Engineer: What surface does this nanobody cover on ubiquitin-conjugating enzyme E2 C?

The target sequence is: MASQNRDPAAASVAAARKGAEPSGGAARGPVGKRLQQELMTLMMSGDKGISAFPESDNLFKWVGTIHGAAGTVYEDLRYKLSLEFPSGYPYNAPTVKFLTPCYHPNVDTQGNICLDILKDKWSALYDVRTILLSIQSLLGEPNIDSPLNTHAAELWKNPTDAARRAAPGW

The starting binder is: QLQLVESGGGLVQAGGSLRLSCTASGSAFLMGWFRQGPGKEREFVASILVKSGSTYYADSVKGRFTISRDNAKNTLYLQMNSLKSEDTAVYYCAALSFDSGGRAEPHWGKGTRVTVSS

The two are predicted to dock like this:
């Protein structure tokens, strides 16, 4: 059954079989409707230090902003992230990368983030709000035992040194 | 700065209808309605993507409320039919626009009160 309201994957398959649809058609599908809901929820969110909005009229590409959590070495720092949503969202995780350079044990020089919920522990129950809160938490609670950036992991053992190098200005 | 001005609220009997309007002073790519009932948190009602016309509704209003826009008047509407006492709330118009630097910016109206009497 090719109903657009049954399954995001089914809607994506239907769109693909019809060939290239106008961008308005994809936005009317289940993924687009889900993202409209999340966007309106984020507009109402009281979560301090996170926000996310589409970068343009393309609903499938957003820019997120994270301020470091209070009481962490990142407290005064602000970071921008890109979020790109696949046609299989929310069953497939979005691609999330730092746009602002981030010196952190679990972030590489290209902005890739080592966080299990973005990869093998992704759940369709997660949403943009959960992603941003999880990354905000990761900034203050890194996994220094399995780093992407070994220099940052070594410096994290001395929080004063980590804070000086974490500043967005480099 | 995008201004949003709501109108059309009032007192209405259960089962009745009301149409809310929200006039915007500039462009938006997403517009919608939220509401806050007595003693409740503000909640989503409906939204529309300006370019595509794609609409989305909260389950509690689906089938009873219709969101629409008049592009020429830059005015957002919410047609509310089969009103229930639980629809009593202050209704807020909301919009996302892009500023001169291309950044998305949220905007809120001051709200219009709807009271549904039983």
């Amino acid at each position: 059954m090719a109903s657009q309201n049954r399954d995001p994957a089914a809607a994506s398959v239907a769109a693909a079989r019809k060939g290239a649809e106008p961008s308005g058609g994809a936005a009317r599908g289940p993924v687009g409707k889900r993202l409209q809901q999340e966007l309106m929820t984020l507009m109402m969110s009281g979560d301090k230090g996170i926000s996310a909005f589409p970068e343009s009229d393309n609903l499938f590409k957003w820019v997120g902003t994270i301020h470091g959590a209070a009481g962490t070495v990142y407290e005064d720092l602000r970071y921008k992230l890109s979020l790109e949503f696949p046609s299989g969202y929310p069953y497939n995780a979005p691609t999330v990368k730092f746009l602002t350079p981030c010196y952190h044990p679990n972030v590489d020089t290209q902005g890739n983030i080592c966080l299990d919920i973005l990869k093998d522990k992704w759940s369709a129950l997660y949403d943009v709000r959960t992603i941003l809160l999880s990354i905000q938490s990761l900034l203050g609670e890194p996994n220094i035992d399995s780093p992407l950036n070994t220099h940052a992991a070594e410096l994290w053992k001395n929080p004063t040194d980590a804070a000086r190098r974490a500043a967005p200005g480099w | 700065q995008l201004q949003l001005v709501e109108s059309g609220g009032g007192l209405v009997q259960a089962g009745g209808s009301l149409r809310l309007s929200c006039t915007a002073s500039g462009s938006a790519f997403l517009m919608g309605w939220f509401r806050q009932g007595p003693g409740k948190e503000r909640e989503f009602v409906a939204s529309i993507l300006v370019k595509s016309g794609s609409t989305y509704y909260a389950d509690s209003v689906k089938g009873r409320f219709t969101i629409s826009r008049d592009n020429a008047k830059n005015t957002l509407y919410l047609q509310m039919n089969s009103l229930k006492s639980e629809d009593t709330a202050v209704y807020y118009c909301a919009a996302l626009s892009f500023d001169s630097g291309g950044r998305a910016e949220p905007h809120w109206g001051k709200g219009t009160r709807v009271t549904v009497s039983s």

Analyst: It covers a target helix with polar K33, Q36 and Q37 and hydrophobic L39, M40, M43 and M44. Alongside lie a strand bearing F53 and P54, the loop from E55 to L59, and the stretch from E21 to R28. Numbering is sequential along each chain, without an antibody scheme. All structures and binding effects here are computed, not measured. Each trial is compared with the template, the best design so far.

Engineer: What happens with the binder substitutions S47K and S52A?

Analyst: Predicted binding is weaker, so neither is kept. S47 hydrogen-bonds to target Q36 and rests against M40, while S52 has a backbone hydrogen bond with target R28. Lysine may be too long for the space beside the helix, but the variant cannot be placed reliably, and neither substitution is tested alone.

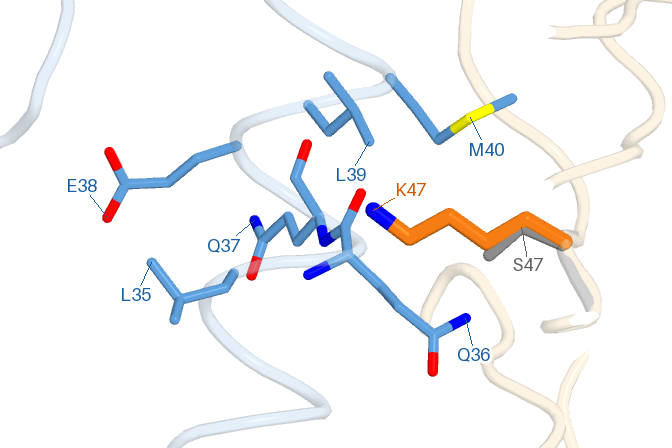
S47K overlaid on the earlier pose near target Q36 and M40, with the old side chain gray, the new one orange and target residues blue. In every panel, a dashed line is a polar contact in that particular model; the text follows the consensus of the predictions, so the two can differ.

Engineer: And F98N?

Analyst: The modelled interface improves, and N98 enters the template. Phenylalanine lies against target E55 and S56, whereas asparagine only grazes S56 and D57. This polar loop may prefer a side chain with a polar group, though the contacts alone do not explain the gain.

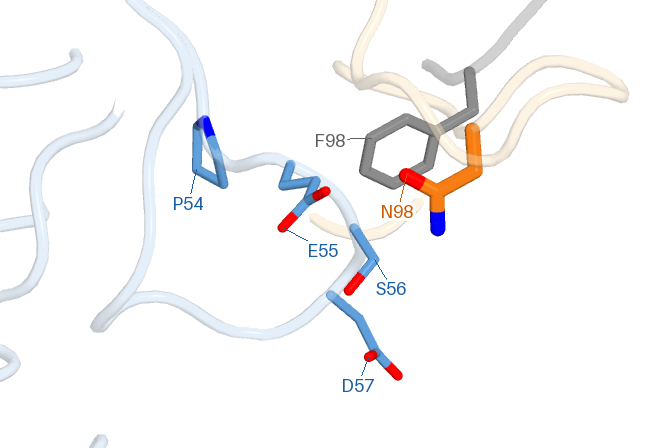
F98N beside target E55, S56 and D57.

Engineer: What does S54W do?

Analyst: The predicted effect is negative, and serine stays. S54 sits against target R28, where a bulky indole may not fit. The variant's pose is too uncertain to confirm that.

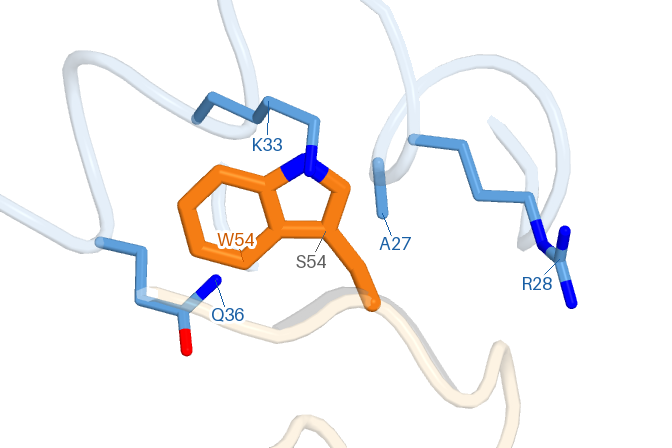
S54W overlaid on the earlier pose near target R28 and Q36.

Engineer: How about A94E with N98Y?

Analyst: This is expected to be a much weaker binder, so the pair is dropped. A94 lightly contacts target M43, and N98 skims the target loop, but no dependable pose shows their replacements. A charge beside hydrophobic M43 could be costly, although this trial cannot separate the substitutions.

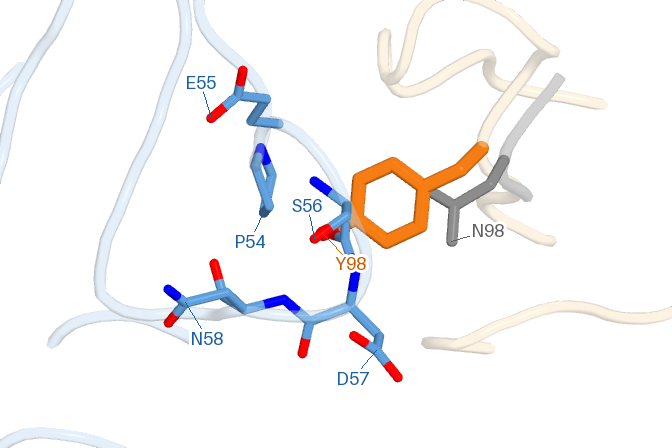
N98Y overlaid on the earlier pose beside target P54 to N58.

Engineer: What comes of S52D?

Analyst: Predicted binding is about the same, and the template keeps serine. Aspartate preserves the backbone hydrogen bond with target R28, and its charge finds no new partner.

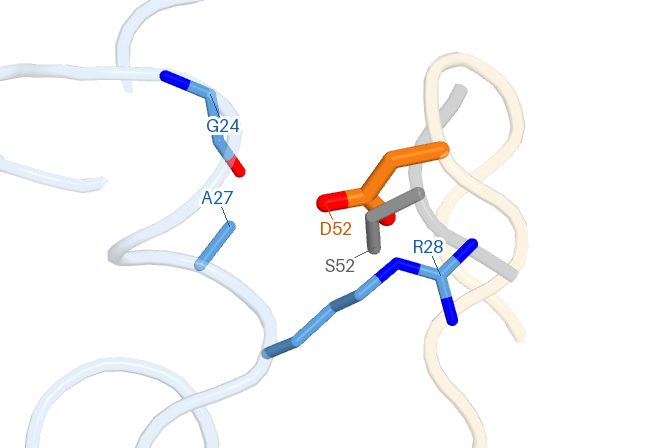
S52D near target G24, A27 and R28.

Engineer: And L30I together with S52W?

Analyst: Predicted binding is stronger, and both carry forward. I30 retains leucine's contacts with target L39 and M40 and adds Q36. W52 keeps the backbone bond with target R28 while spreading across P22, G24, A27, D57 and L59. Binder F29 also gains contact with target L39, binder A94 with target M43, and binder S47 adds a backbone bond with target Q36. The broad indole plausibly helps by bridging two target segments, but the credit belongs to the pair.

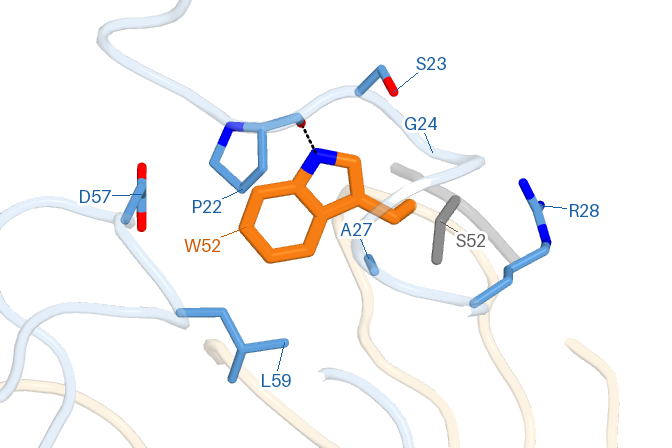
S52W among target P22, G24, A27, R28, D57 and L59.

Engineer: What about A94S?

Analyst: The predicted effect is roughly neutral, so alanine remains. Serine is similarly small and also meets target M43. Elsewhere, binder R42 loses target M44, and binder G101 loses a backbone bond with target K80, at no evident cost.

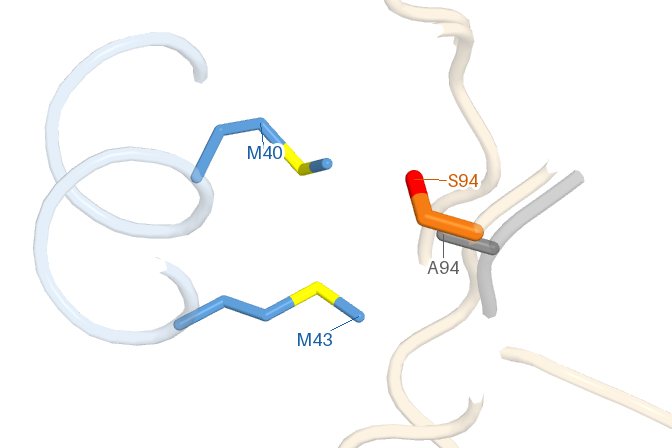
A94S beside target M40 and M43.

Engineer: How does S54Y fare?

Analyst: The modelled interface deteriorates sharply, and the substitution is discarded. In this template, S54 hydrogen-bonds to target Q36 and the backbone of A27. Tyrosine touches A27 and R28 but makes none of those bonds, and binder W52 loses target L59. Together with S54W, this suggests a tight polar site unsuited to large rings.

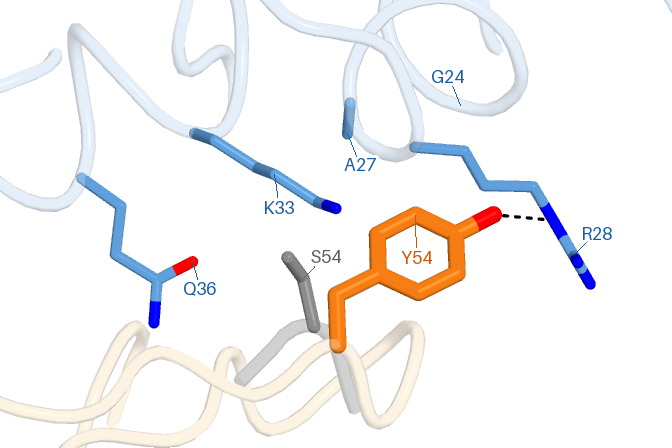
S54Y near target A27, R28 and Q36.

Engineer: What follows from G53A and L96F?

Analyst: Predicted binding hardly changes, and neither is adopted. Position 53 only brushes target R28 either way. L96 contacts target L39, M40 and M43, while phenylalanine contacts M43 and F53. Binder G101 and G102 gain backbone bonds with target T65 and S51, but other helix contacts disappear, so gains and losses may cancel.

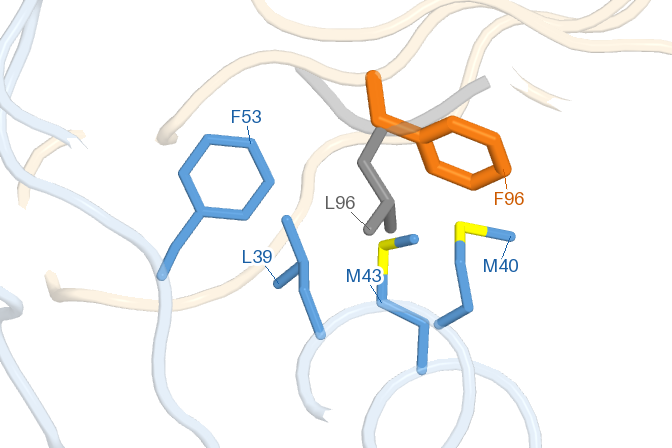
L96F among target L39, M40, M43 and F53.

Engineer: And I48Y?

Analyst: The modelled interface is about as good as before, and isoleucine stays. Both residues have only marginal contact with target Q36, so the ring seems to offer the target little.

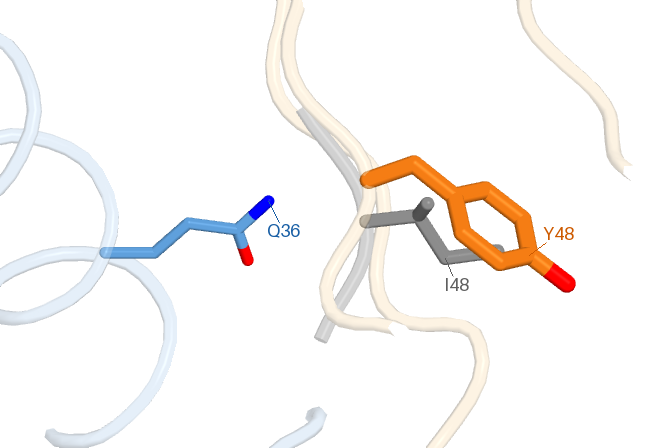
I48Y near target Q36.

Engineer: What do I30Y and S47F do together?

Analyst: Their predicted effect is strongly negative, leaving the template as it is. The binder shifts its pose. Y30 meets target P54 in place of Q36, L39 and M40. F47 lies against target L39, M40 and M43, but serine's hydrogen bonds to Q36 are gone. The rings probably crowd the helix, though either substitution could be responsible.

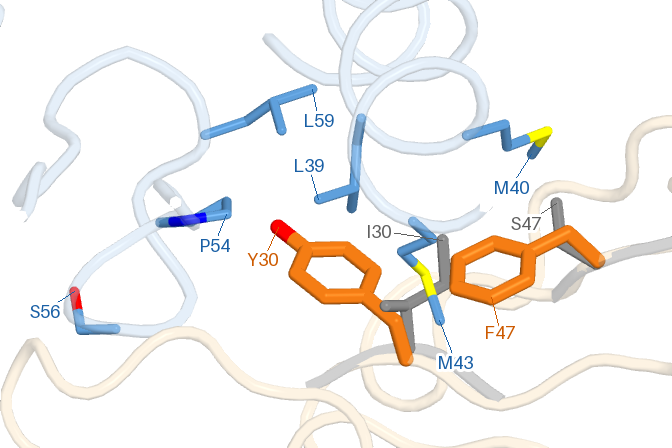
I30Y and S47F near target L39, M40, M43 and P54, with the old binder overlaid on the new pose.

Engineer: How about S47P with W52Y?

Analyst: Predicted binding is far weaker, and both are rejected. Proline still touches target M40 but, lacking a hydroxyl and a backbone NH, gives up the bonds to Q36. Y52 scarcely reaches target R28 and D57, losing tryptophan's broad coverage. Binder Y56 also loses its hydrogen bond to target Q37. Any of these losses could contribute.

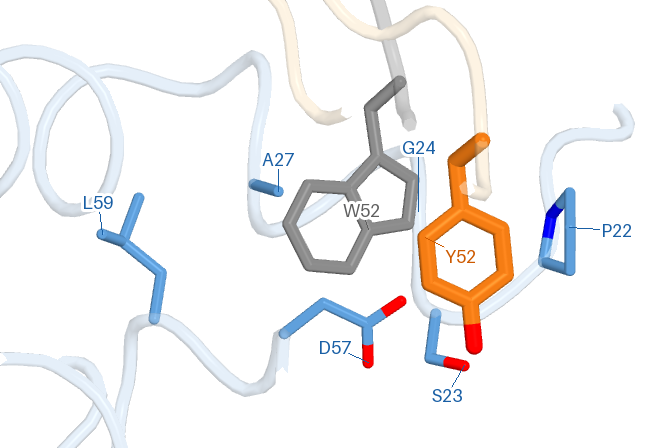
W52Y near target P22, G24, A27, D57 and L59.

Engineer: What does N98Y do alone?

Analyst: The variant is expected to be a stronger binder and becomes the template. N98 by now rests against target F53. Tyrosine instead lies along P54, E55 and S56 and hydrogen-bonds to the P54 backbone, while binder P106 picks up target F53. A ring with a polar tip appears to suit this edge. That points to A94E as the likelier problem in the earlier pair, although the template has changed since.

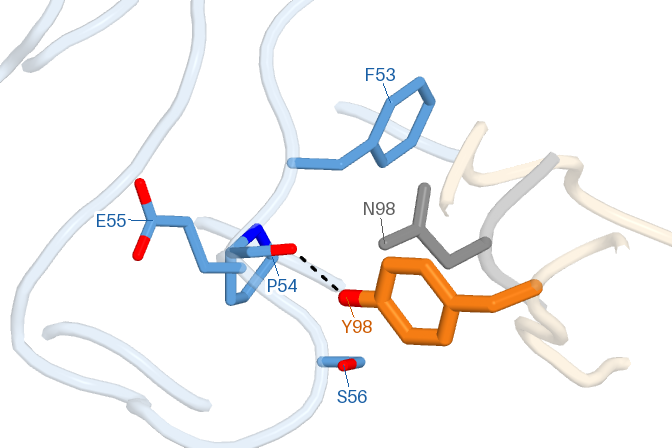
N98Y beside target F53, P54, E55 and S56.

Engineer: And F29Y with P106Y?

Analyst: The modelled interface deteriorates, so neither carries forward. Y29 keeps target P54 and S56 but loses L39 and L59, perhaps because a hydroxyl is unwelcome among leucines. Y106 keeps target F53 and adds M43, yet binder L96 loses target M43 and binder W108 loses target M44. Crowding by Y106 is therefore another possible cause.

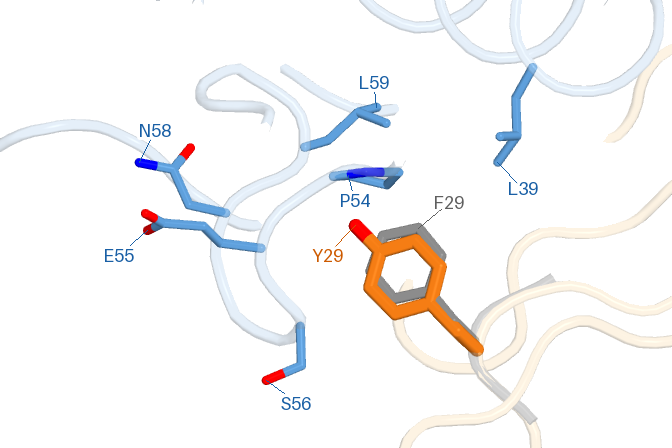
F29Y among target L39, P54, S56 and L59.

Engineer: What about A104P and P106V?

Analyst: The predicted effect is positive, and both join the template. P104 touches target F53, as alanine does. V106 keeps F53 and adds target M43, which binder I30 now reaches too. Compact valine may fill out the hydrophobic patch without displacing neighbours, and proline may stiffen the binder loop, but their contributions are not separated.

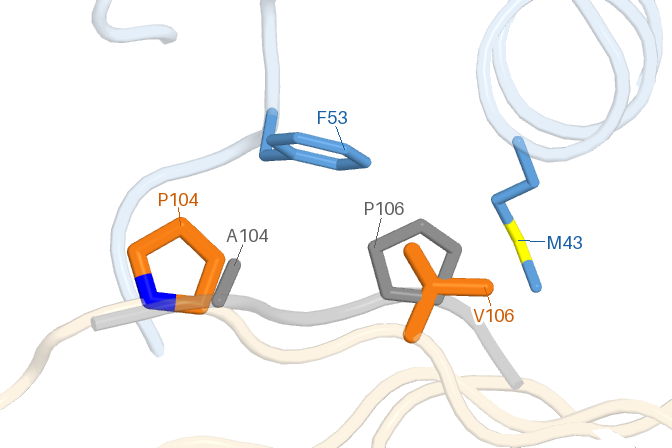
P106V and A104P beside target M43 and F53.

Engineer: Which design is best overall?

Analyst: The one carrying L30I, S52W, F98Y, A104P and P106V, which is expected to be a much stronger binder than the start.

Its sequence is: QLQLVESGGGLVQAGGSLRLSCTASGSAFIMGWFRQGPGKEREFVASILVKWGSTYYADSVKGRFTISRDNAKNTLYLQMNSLKSEDTAVYYCAALSYDSGGRPEVHWGKGTRVTVSS

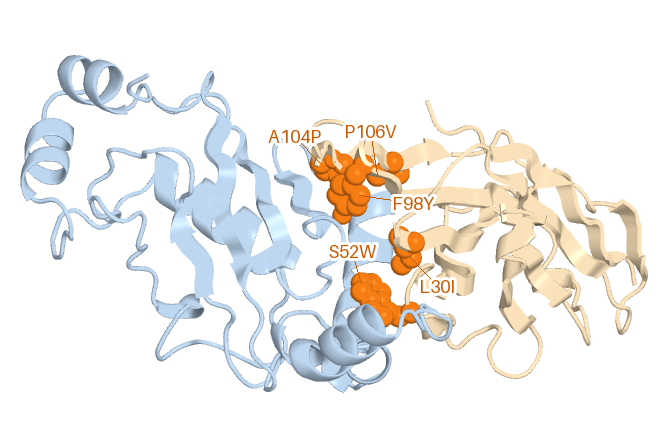
The whole final complex, with the target pale blue, the binder pale orange and side chains that differ from the start as orange spheres.

Engineer: So what does this target want from a binder?

Analyst: The predictions favor hydrophobic cover over target L39, M40, M43, M44 and F53, supplied by binder F29, I30, F34, F44, L96, P104, V106 and W108. They favor small hydrogen-bonding residues at binder 47 and 54, where serines engage target Q36, with binder Y56 bonding to target Q37. Large rings suit the edges: binder W52 spans target G24, A27 and L59, and binder Y98 follows target P54 to S56.

Binder positions 48, 53, 94 and 96 tolerate some change without predicted gain. The clearest thing to avoid is a large ring at 54. With less certainty, because the evidence comes from paired substitutions, the predictions also disfavor bulk or proline at 47, a negative charge at 94, and tyrosine at 29, 30, 52 or 106.